Client: The target is an Mth938-like domain-containing protein from Betaproteobacteria: MKLQSDPHSGAHTITGYGDGYVEINQIAYSHAVLLRSDGEILAWPVASFDDLASAHFADMAILKPELILIGTGKRQRFPRPELLKTLIDAKIGFEVMDSQAACRTYNILVGEGRQVLLALIVEAP

The starting design is an 86-residue minibinder: MSEREEMIELLVEGKLIIPLLPVMGHLPPKAFRAAMKAAIELAKARDKGDRRRARRAARRIIRILEKEPKEAKEFEDKYREYAAEQ

The two are predicted to dock like this:
Amino acid sequence: MKLQSDPHSGAHTITGYGDGYVEINQIAYSHAVLLRSDGEILAWPVASFDDLASAHFADMAILKPELILIGTGKRQRFPRPELLKTLIDAKIGFEVMDSQAACRTYNILVGEGRQVLLALIVEAP
Amino acid sequence: MSEREEMIELLVEGKLIIPLLPVMGHLPPKAFRAAMKAAIELAKARDKGDRRRARRAARRIIRILEKEPKEAKEFEDKYREYAAEQ
Repeated sequence: MKLQSDPHSGAHTITGYGDGYVEINQIAYSHAVLLRSDGEILAWPVASFDDLASAHFADMAILKPELILIGTGKRQRFPRPELLKTLIDAKIGFEVMDSQAACRTYNILVGEGRQVLLALIVEAP
Repeated sequence: MSEREEMIELLVEGKLIIPLLPVMGHLPPKAFRAAMKAAIELAKARDKGDRRRARRAARRIIRILEKEPKEAKEFEDKYREYAAEQ
């Protein structure tokens, strides 16, 4: 399926996800990203799921999202509860899933006009 | 303390990380890869409370930006915006 993002629409959509990359508006990125449909695409300094730390969750909370989709890489892995405490204390909703599922869910929610932050891990091959 | 030193300390404290991310994204590919590596090291050092290592990583990010006049100015502008709000 071909997904096209019109630059004038201002919406970011995921057009691909694979081994070592995510494709946003048909441009490939080989690193983790923090993404909202109406914001600039942010490089997220996370190399792998195992490197997730409290600092990363604090950084996400600074963006004050209502909902975070956390894409954990090639398979769903749940972050240790102490890492999620920052989001829970701030009453920020979150969903955890593998990165491919996160990309599809992001596109659906953005297509419905929902405001979500995609925190997407992209693991090196 | 100089603006340079303040930017380094704010990065160590996590207060300029979000403003840094878009500036990094505008870097040329080689500089971006180096800055991303340093930003990953900064996050690890911050998590461990290792301020010496965190400061070293933050300083590397600043040195990378300083080689790119446009991105250096962009980050300085974000720092001044942050400072004006304090």

How does it sit?

Consultant: Every structure and outcome here is computed, with no experimental measurement behind it. On binder helix 2, Ile17 and Ile18 meet target Asp59, with Ile18 also reaching Ile62 and Leu63, while Leu21 and Pro22 cover target Leu42. On helix 3, Met36, Ala39 and Ile40 surround target Pro45, Ala43 rests against target His56, and Arg46 forms a salt bridge with target Asp59.

Client: Is H26R a gain-of-affinity substitution?

Consultant: Yes, predicted affinity improves greatly. On helix 2, His26 only grazes target Glu40, whereas the longer, positively charged arginine forms a salt bridge with it. This candidate becomes the running best.

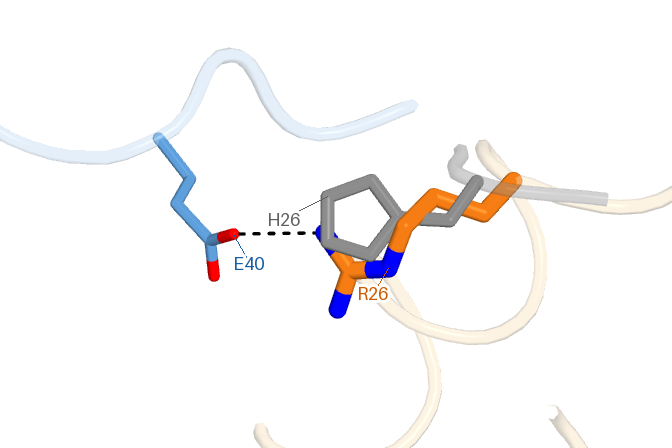
H26R beside target Glu40, with the old side chain gray, the new one orange and the target blue. Only one of the repeated predictions is pictured each time, with dashes for its possible hydrogen bonds; the discussion ignores those that don't recur across predictions.

Client: Could you tell me whether L21F improves affinity?

Consultant: No, predicted affinity drops sharply. Leu21 contacts target Leu42 and Pro45, and phenylalanine adds Leu34, but binder Arg46 loses its salt bridge to target Asp59. Fitting the larger ring may cost that pairing.

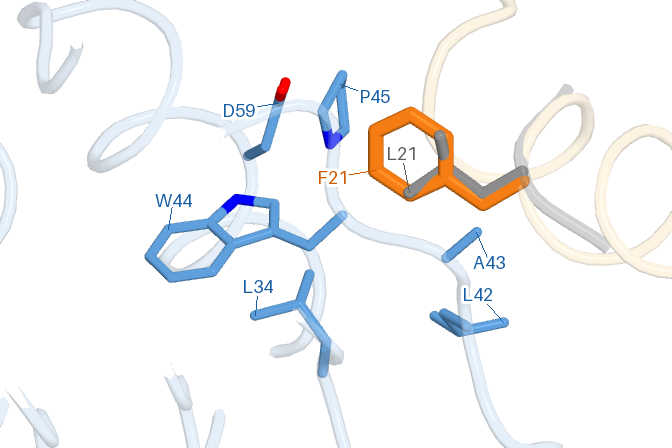
L21F among target Leu34, Leu42, Pro45 and Asp59.

Client: Predict the outcome of M24E on complex formation.

Consultant: Complex formation is predicted to be strongly disfavoured. Met24 on helix 2 only brushes target Ala43, and the glutamate candidate has no reliable placement, so the contacts leave this unexplained.

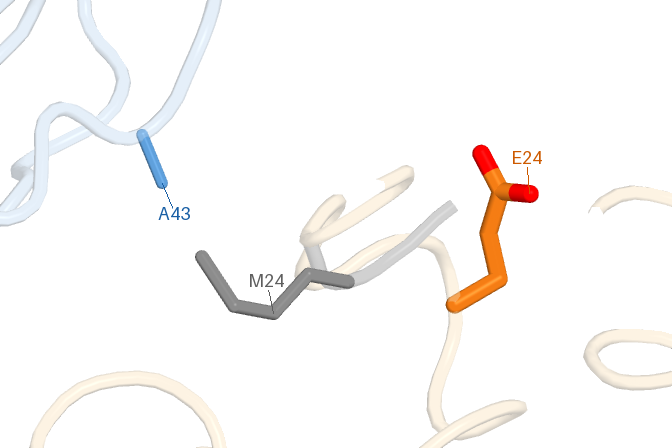
M24E overlaid on the earlier pose, near target Ala43.

Client: Is P22N a gain-of-affinity substitution?

Consultant: No, it reduces predicted affinity. Pro22 lies against target Glu40 and Leu42, while asparagine keeps only Leu42. Binder Ile18 also trades target Asp59 for Leu42, so the cost may extend beyond one position.

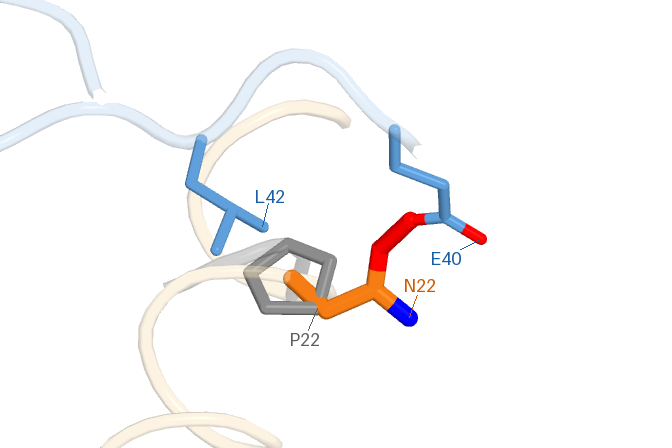
P22N beside target Glu40 and Leu42.

Client: Does L21F/D47S improve affinity?

Consultant: Yes, predicted affinity improves, and both substitutions carry forward. Phe21 adds target Leu34 and Ala43 to leucine's contacts. On helix 3, Ser47 gives up aspartate's contact with target Ala53, keeps the hydrogen bonds to Ser54 and adds one to the Ala55 backbone. Since L21F alone fares badly, serine appears to make the ring workable.

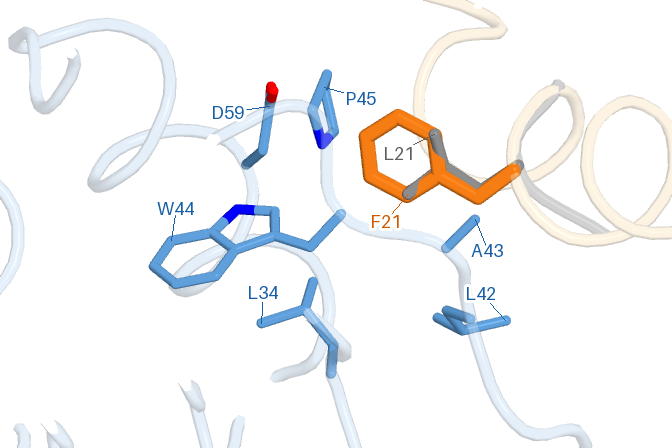
L21F among target Leu34, Leu42, Ala43 and Pro45.

Client: Predict the outcome of M36L on complex formation.

Consultant: It is predicted to be strongly disfavoured. Met36 lies across target Trp44 and Pro45, and with leucine no dependable arrangement emerges. A shorter, branched side chain may be unable to follow that surface.

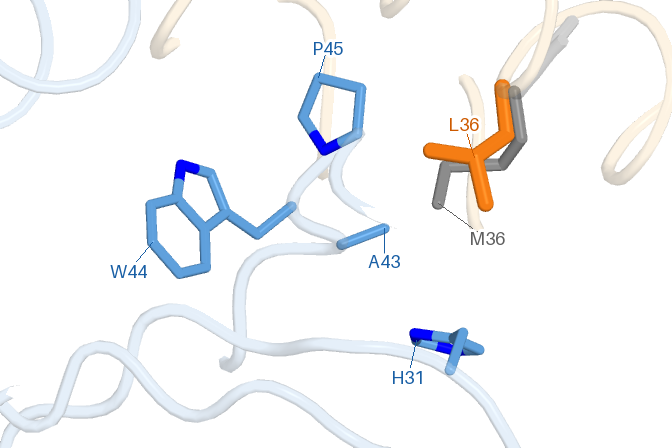
M36L overlaid on the earlier pose, near target Trp44 and Pro45.

Client: Does F21Y/A43F bring a gain in affinity?

Consultant: No, it greatly reduces predicted affinity. Tyr21 gains a hydrogen bond to target Asp59 but loses target Ala43. Binder Phe43 reaches beyond His56 to target Pro45, Ala55 and Asp59. Meanwhile, the salt bridges from binder Lys44 and Arg46 to target Asp51 and Asp59 disappear, which may outweigh the additions.

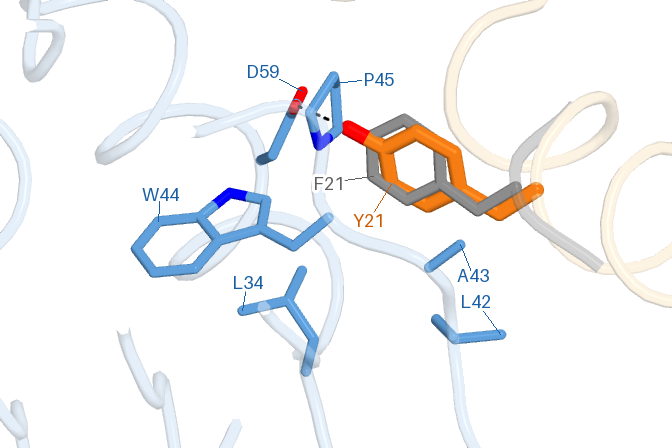
F21Y among target Leu34, Leu42, Pro45 and Asp59.

Client: Could you tell me whether A43Q improves affinity?

Consultant: No, predicted affinity drops steeply. Binder Ala43 sits against target His56, but with glutamine the binder shifts and the new side chain merely skims target Phe78. Binder Lys44 also loses its salt bridge. The original site probably lacks room for glutamine.

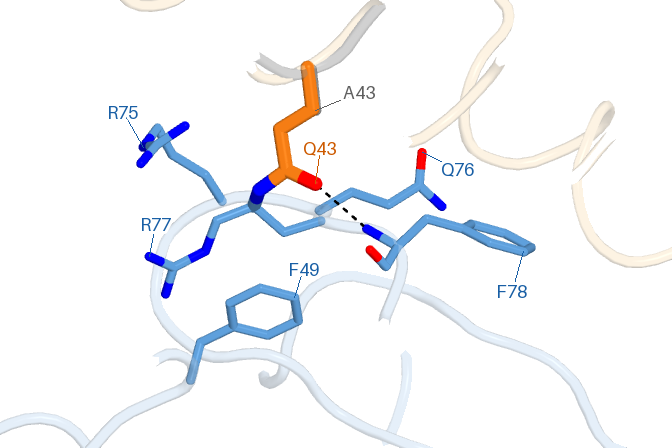
A43Q near target Phe78, with the old binder overlaid on the new pose.

Client: Predict the outcome of M36H/S47W on complex formation.

Consultant: It is predicted to be strongly disfavoured, with no trustworthy pose. The pair replaces both the methionine on target Trp44 and Pro45 and the serine bonded to target Ser54 and Ala55. Either change could be responsible.

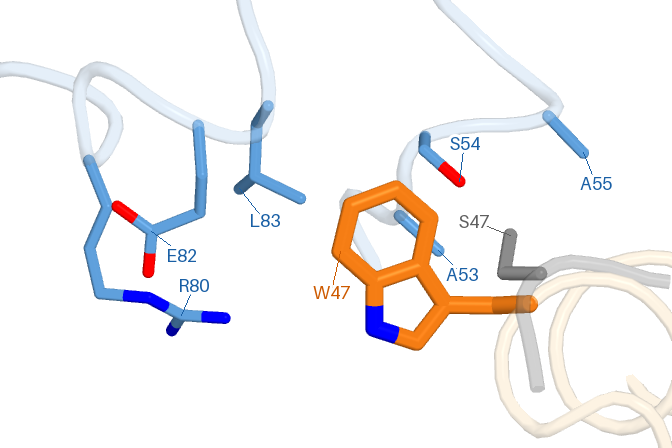
S47W overlaid on the earlier pose, near target Ala53, Ser54 and Ala55.

Client: Is I18R a gain-of-affinity substitution?

Consultant: No, it sharply reduces predicted affinity, and the binder's placement becomes uncertain. Ile18 touches target Asp59, Ile62 and Leu63. Despite the aspartate, that patch is largely hydrophobic and probably accommodates a charge poorly.

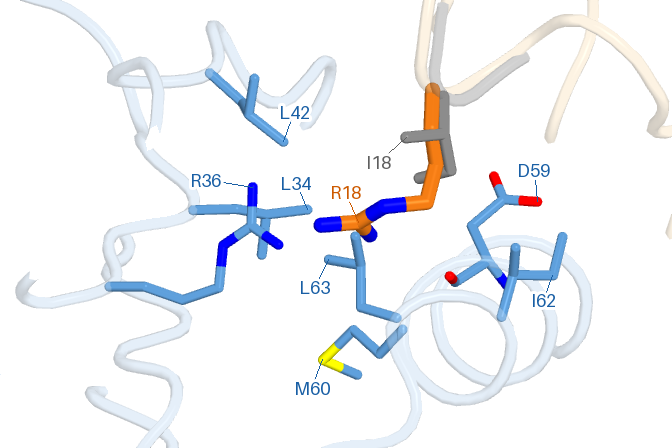
I18R overlaid on the earlier pose, near target Asp59, Ile62 and Leu63.

Client: Does G25W improve affinity?

Consultant: No, predicted affinity drops heavily. Gly25 on helix 2 makes only glancing contact with target Ala43, and tryptophan yields no settled complex. The helix may pass too close to admit a large ring.

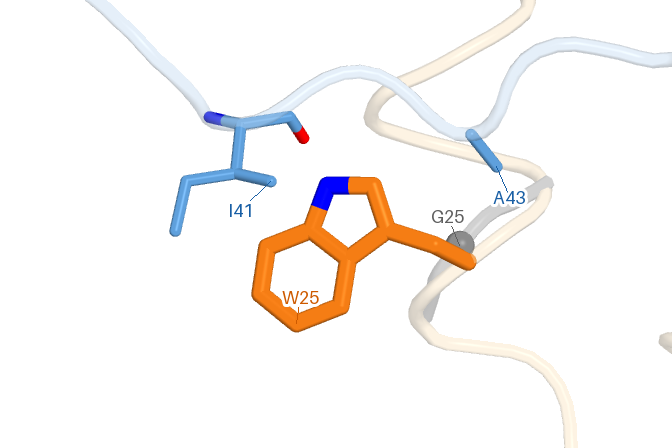
G25W overlaid on the earlier pose, near target Ile41 and Ala43.

Client: Predict the outcome of S47L on complex formation.

Consultant: It is predicted to be strongly disfavoured, without a reliable pose. Leucine is bulkier and has no hydroxyl, so it probably cannot preserve serine's hydrogen bonds to target Ser54 and Ala55.

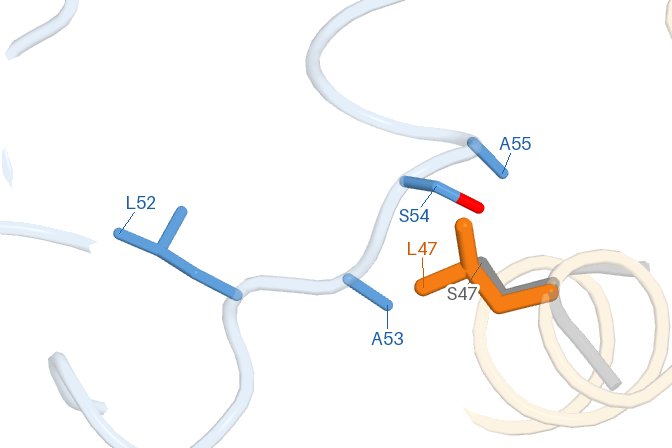
S47L overlaid on the earlier pose, near target Ser54 and Ala55.

Client: Is F32Q a gain-of-affinity substitution?

Consultant: Yes, predicted affinity improves, and it joins the running best. Phe32 on helix 3 covers target His31 and Ala43, while glutamine hardly reaches His31. Binder Met36 now contacts both, and Ile40 gains target Val46. Removing the ring may let these neighbours settle closer.

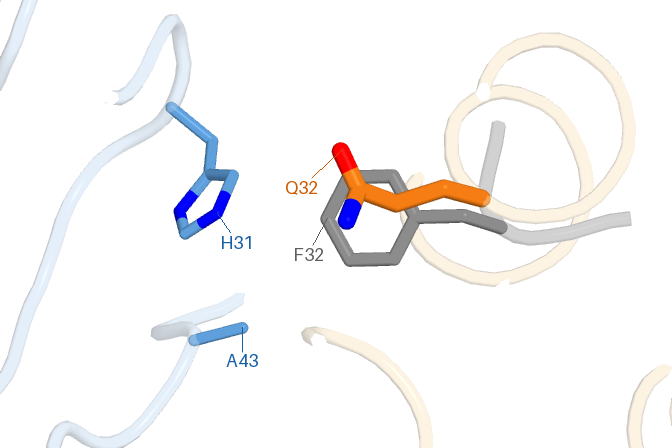
F32Q beside target His31 and Ala43.

Client: Could you tell me whether I18N/A43Y improves affinity?

Consultant: No, predicted affinity drops sharply. Tyr43 keeps target His56, adds Pro45 and Ala55, and hydrogen-bonds to Asp59. However, Asn18 exchanges isoleucine's close fit for faint contact with target Leu42 and Leu63. Lost hydrophobic contact is a plausible cost, though the two effects are not separated.

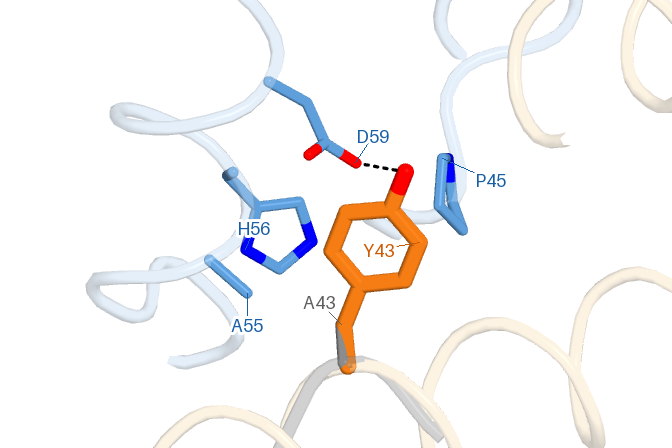
A43Y among target Pro45, Ala55, His56 and Asp59.

Client: Predict the outcome of I18R/A43Y on complex formation.

Consultant: It is predicted to be strongly disfavoured. Tyr43 makes the same additions, but Arg18 retains only target Ile62, and binder Ile17 and Ile40 lose contacts too. Tyrosine evidently fails to rescue the arginine.

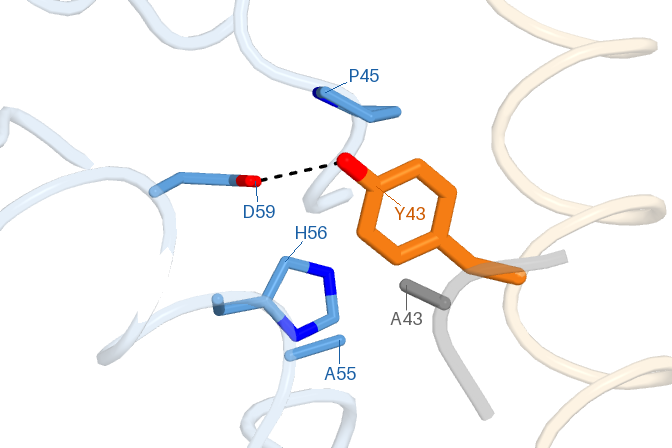
A43Y beside target Pro45, Ala55, His56 and Asp59.

Client: Does A43F/S47A bring a gain in affinity?

Consultant: No, it reduces predicted affinity. Phe43 adds target Pro45 and Ala55, but Ala47 forfeits the hydrogen bonds to target Ser54 and Ala55 and only brushes Ala53. The extra ring contact seems insufficient compensation.

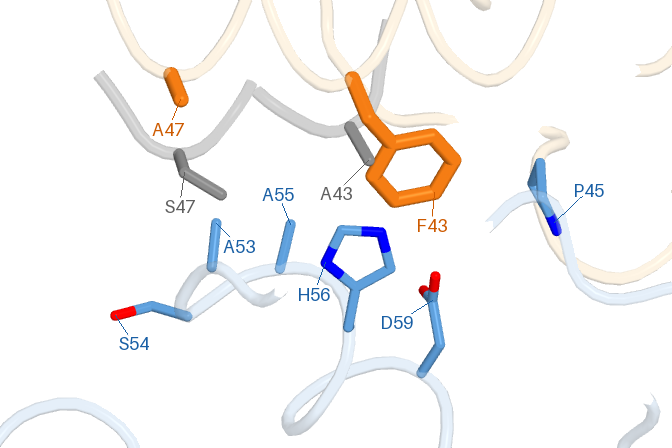
A43F/S47A near target Pro45, Ser54, Ala55 and His56.

Client: Does P22N improve the affinity of the current running best?

Consultant: No, predicted affinity is about steady, so proline stays. This time asparagine keeps both target Glu40 and Leu42, which may explain the milder result, although binder Lys78 loses a salt bridge to Glu40. The same substitution can fare differently once the surrounding design changes.

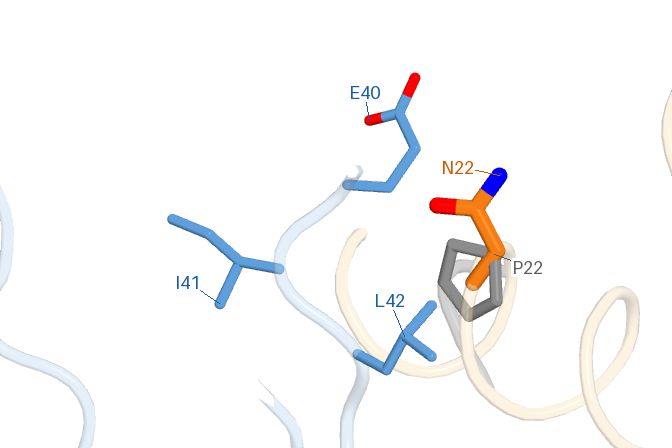
P22N beside target Glu40, Ile41 and Leu42.

Client: Predict the outcome of G14Y on complex formation.

Consultant: It is predicted to be disfavoured. Gly14, in a binder loop, scarcely meets target Ile62. Tyrosine reaches target Ala55 and hydrogen-bonds to Asp59, but binder Ile17 and Arg46 lose their hold on that aspartate. The new contact may displace more useful ones.

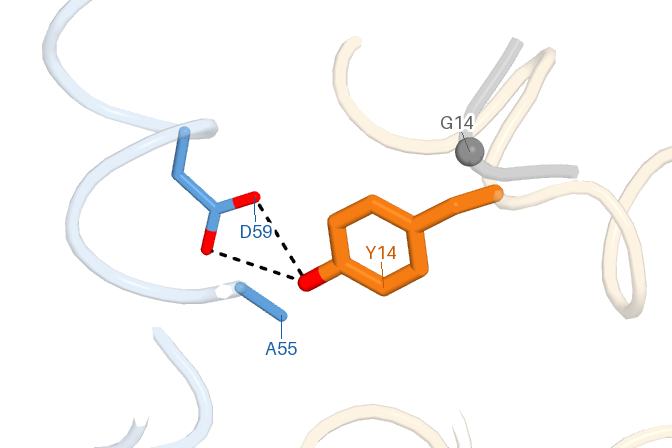
G14Y beside target Ala55 and Asp59.

Client: Does I8L/M36H bring a gain in affinity?

Consultant: No, it greatly reduces predicted affinity. Position 8, on helix 1, has no lasting target contact with either residue. His36 keeps target His31 but loses methionine's contacts with target Ala43, Trp44 and Pro45. That is the likelier cause, though no candidate isolates it.

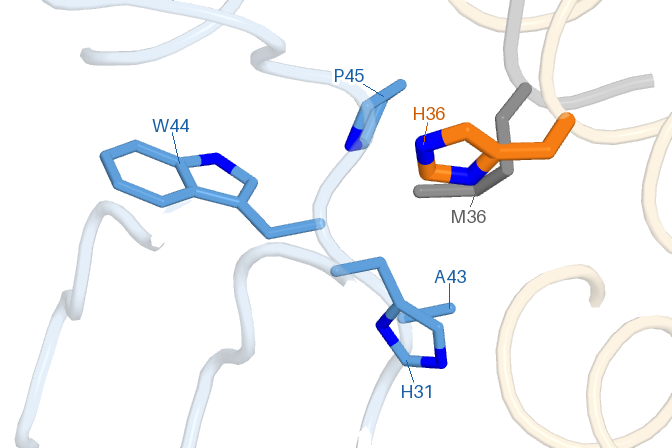
M36H among target His31, Ala43, Trp44 and Pro45.

Client: Which design is best overall?

Consultant: The one carrying L21F/H26R/F32Q/D47S, which has a confidently modelled interface and is predicted to bind far better than the start: MSEREEMIELLVEGKLIIPLFPVMGRLPPKAQRAAMKAAIELAKARSKGDRRRARRAARRIIRILEKEPKEAKEFEDKYREYAAEQ

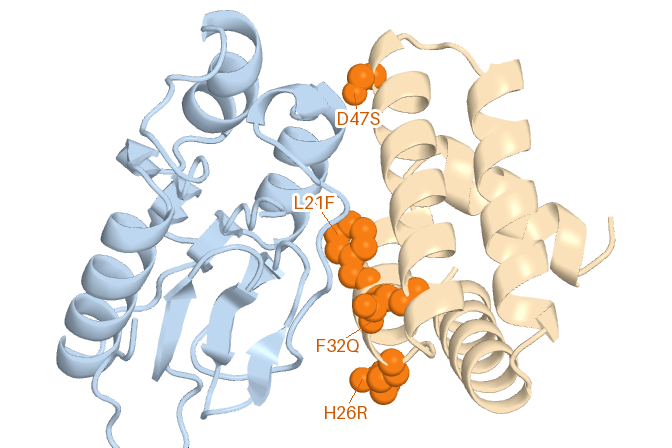
The whole final complex, with the target pale blue, the binder pale orange and side chains that differ from the start as orange spheres.

Client: What does this target want from a binder?

Consultant: The predictions favour a hydrophobic centre: Ile18 against target Ile62 and Leu63, Phe21 across target Leu34, Leu42 and Pro45, and flexible Met36 along target Trp44 and Pro45. Around it, they favour positive charges, with Arg26, Lys44 and Arg46 pairing with target Glu40, Asp51 and Asp59 respectively. Position 47 suits a small hydrogen-bonding serine, on which Phe21 appears to depend, and position 32 does better with glutamine than phenylalanine.

They argue against bulk at binder positions 14, 25, 43 and 47, polar or charged residues at 18, glutamate at 24, and leucine or histidine at 36. Added contacts tend not to pay when existing salt bridges or hydrogen bonds are lost with them.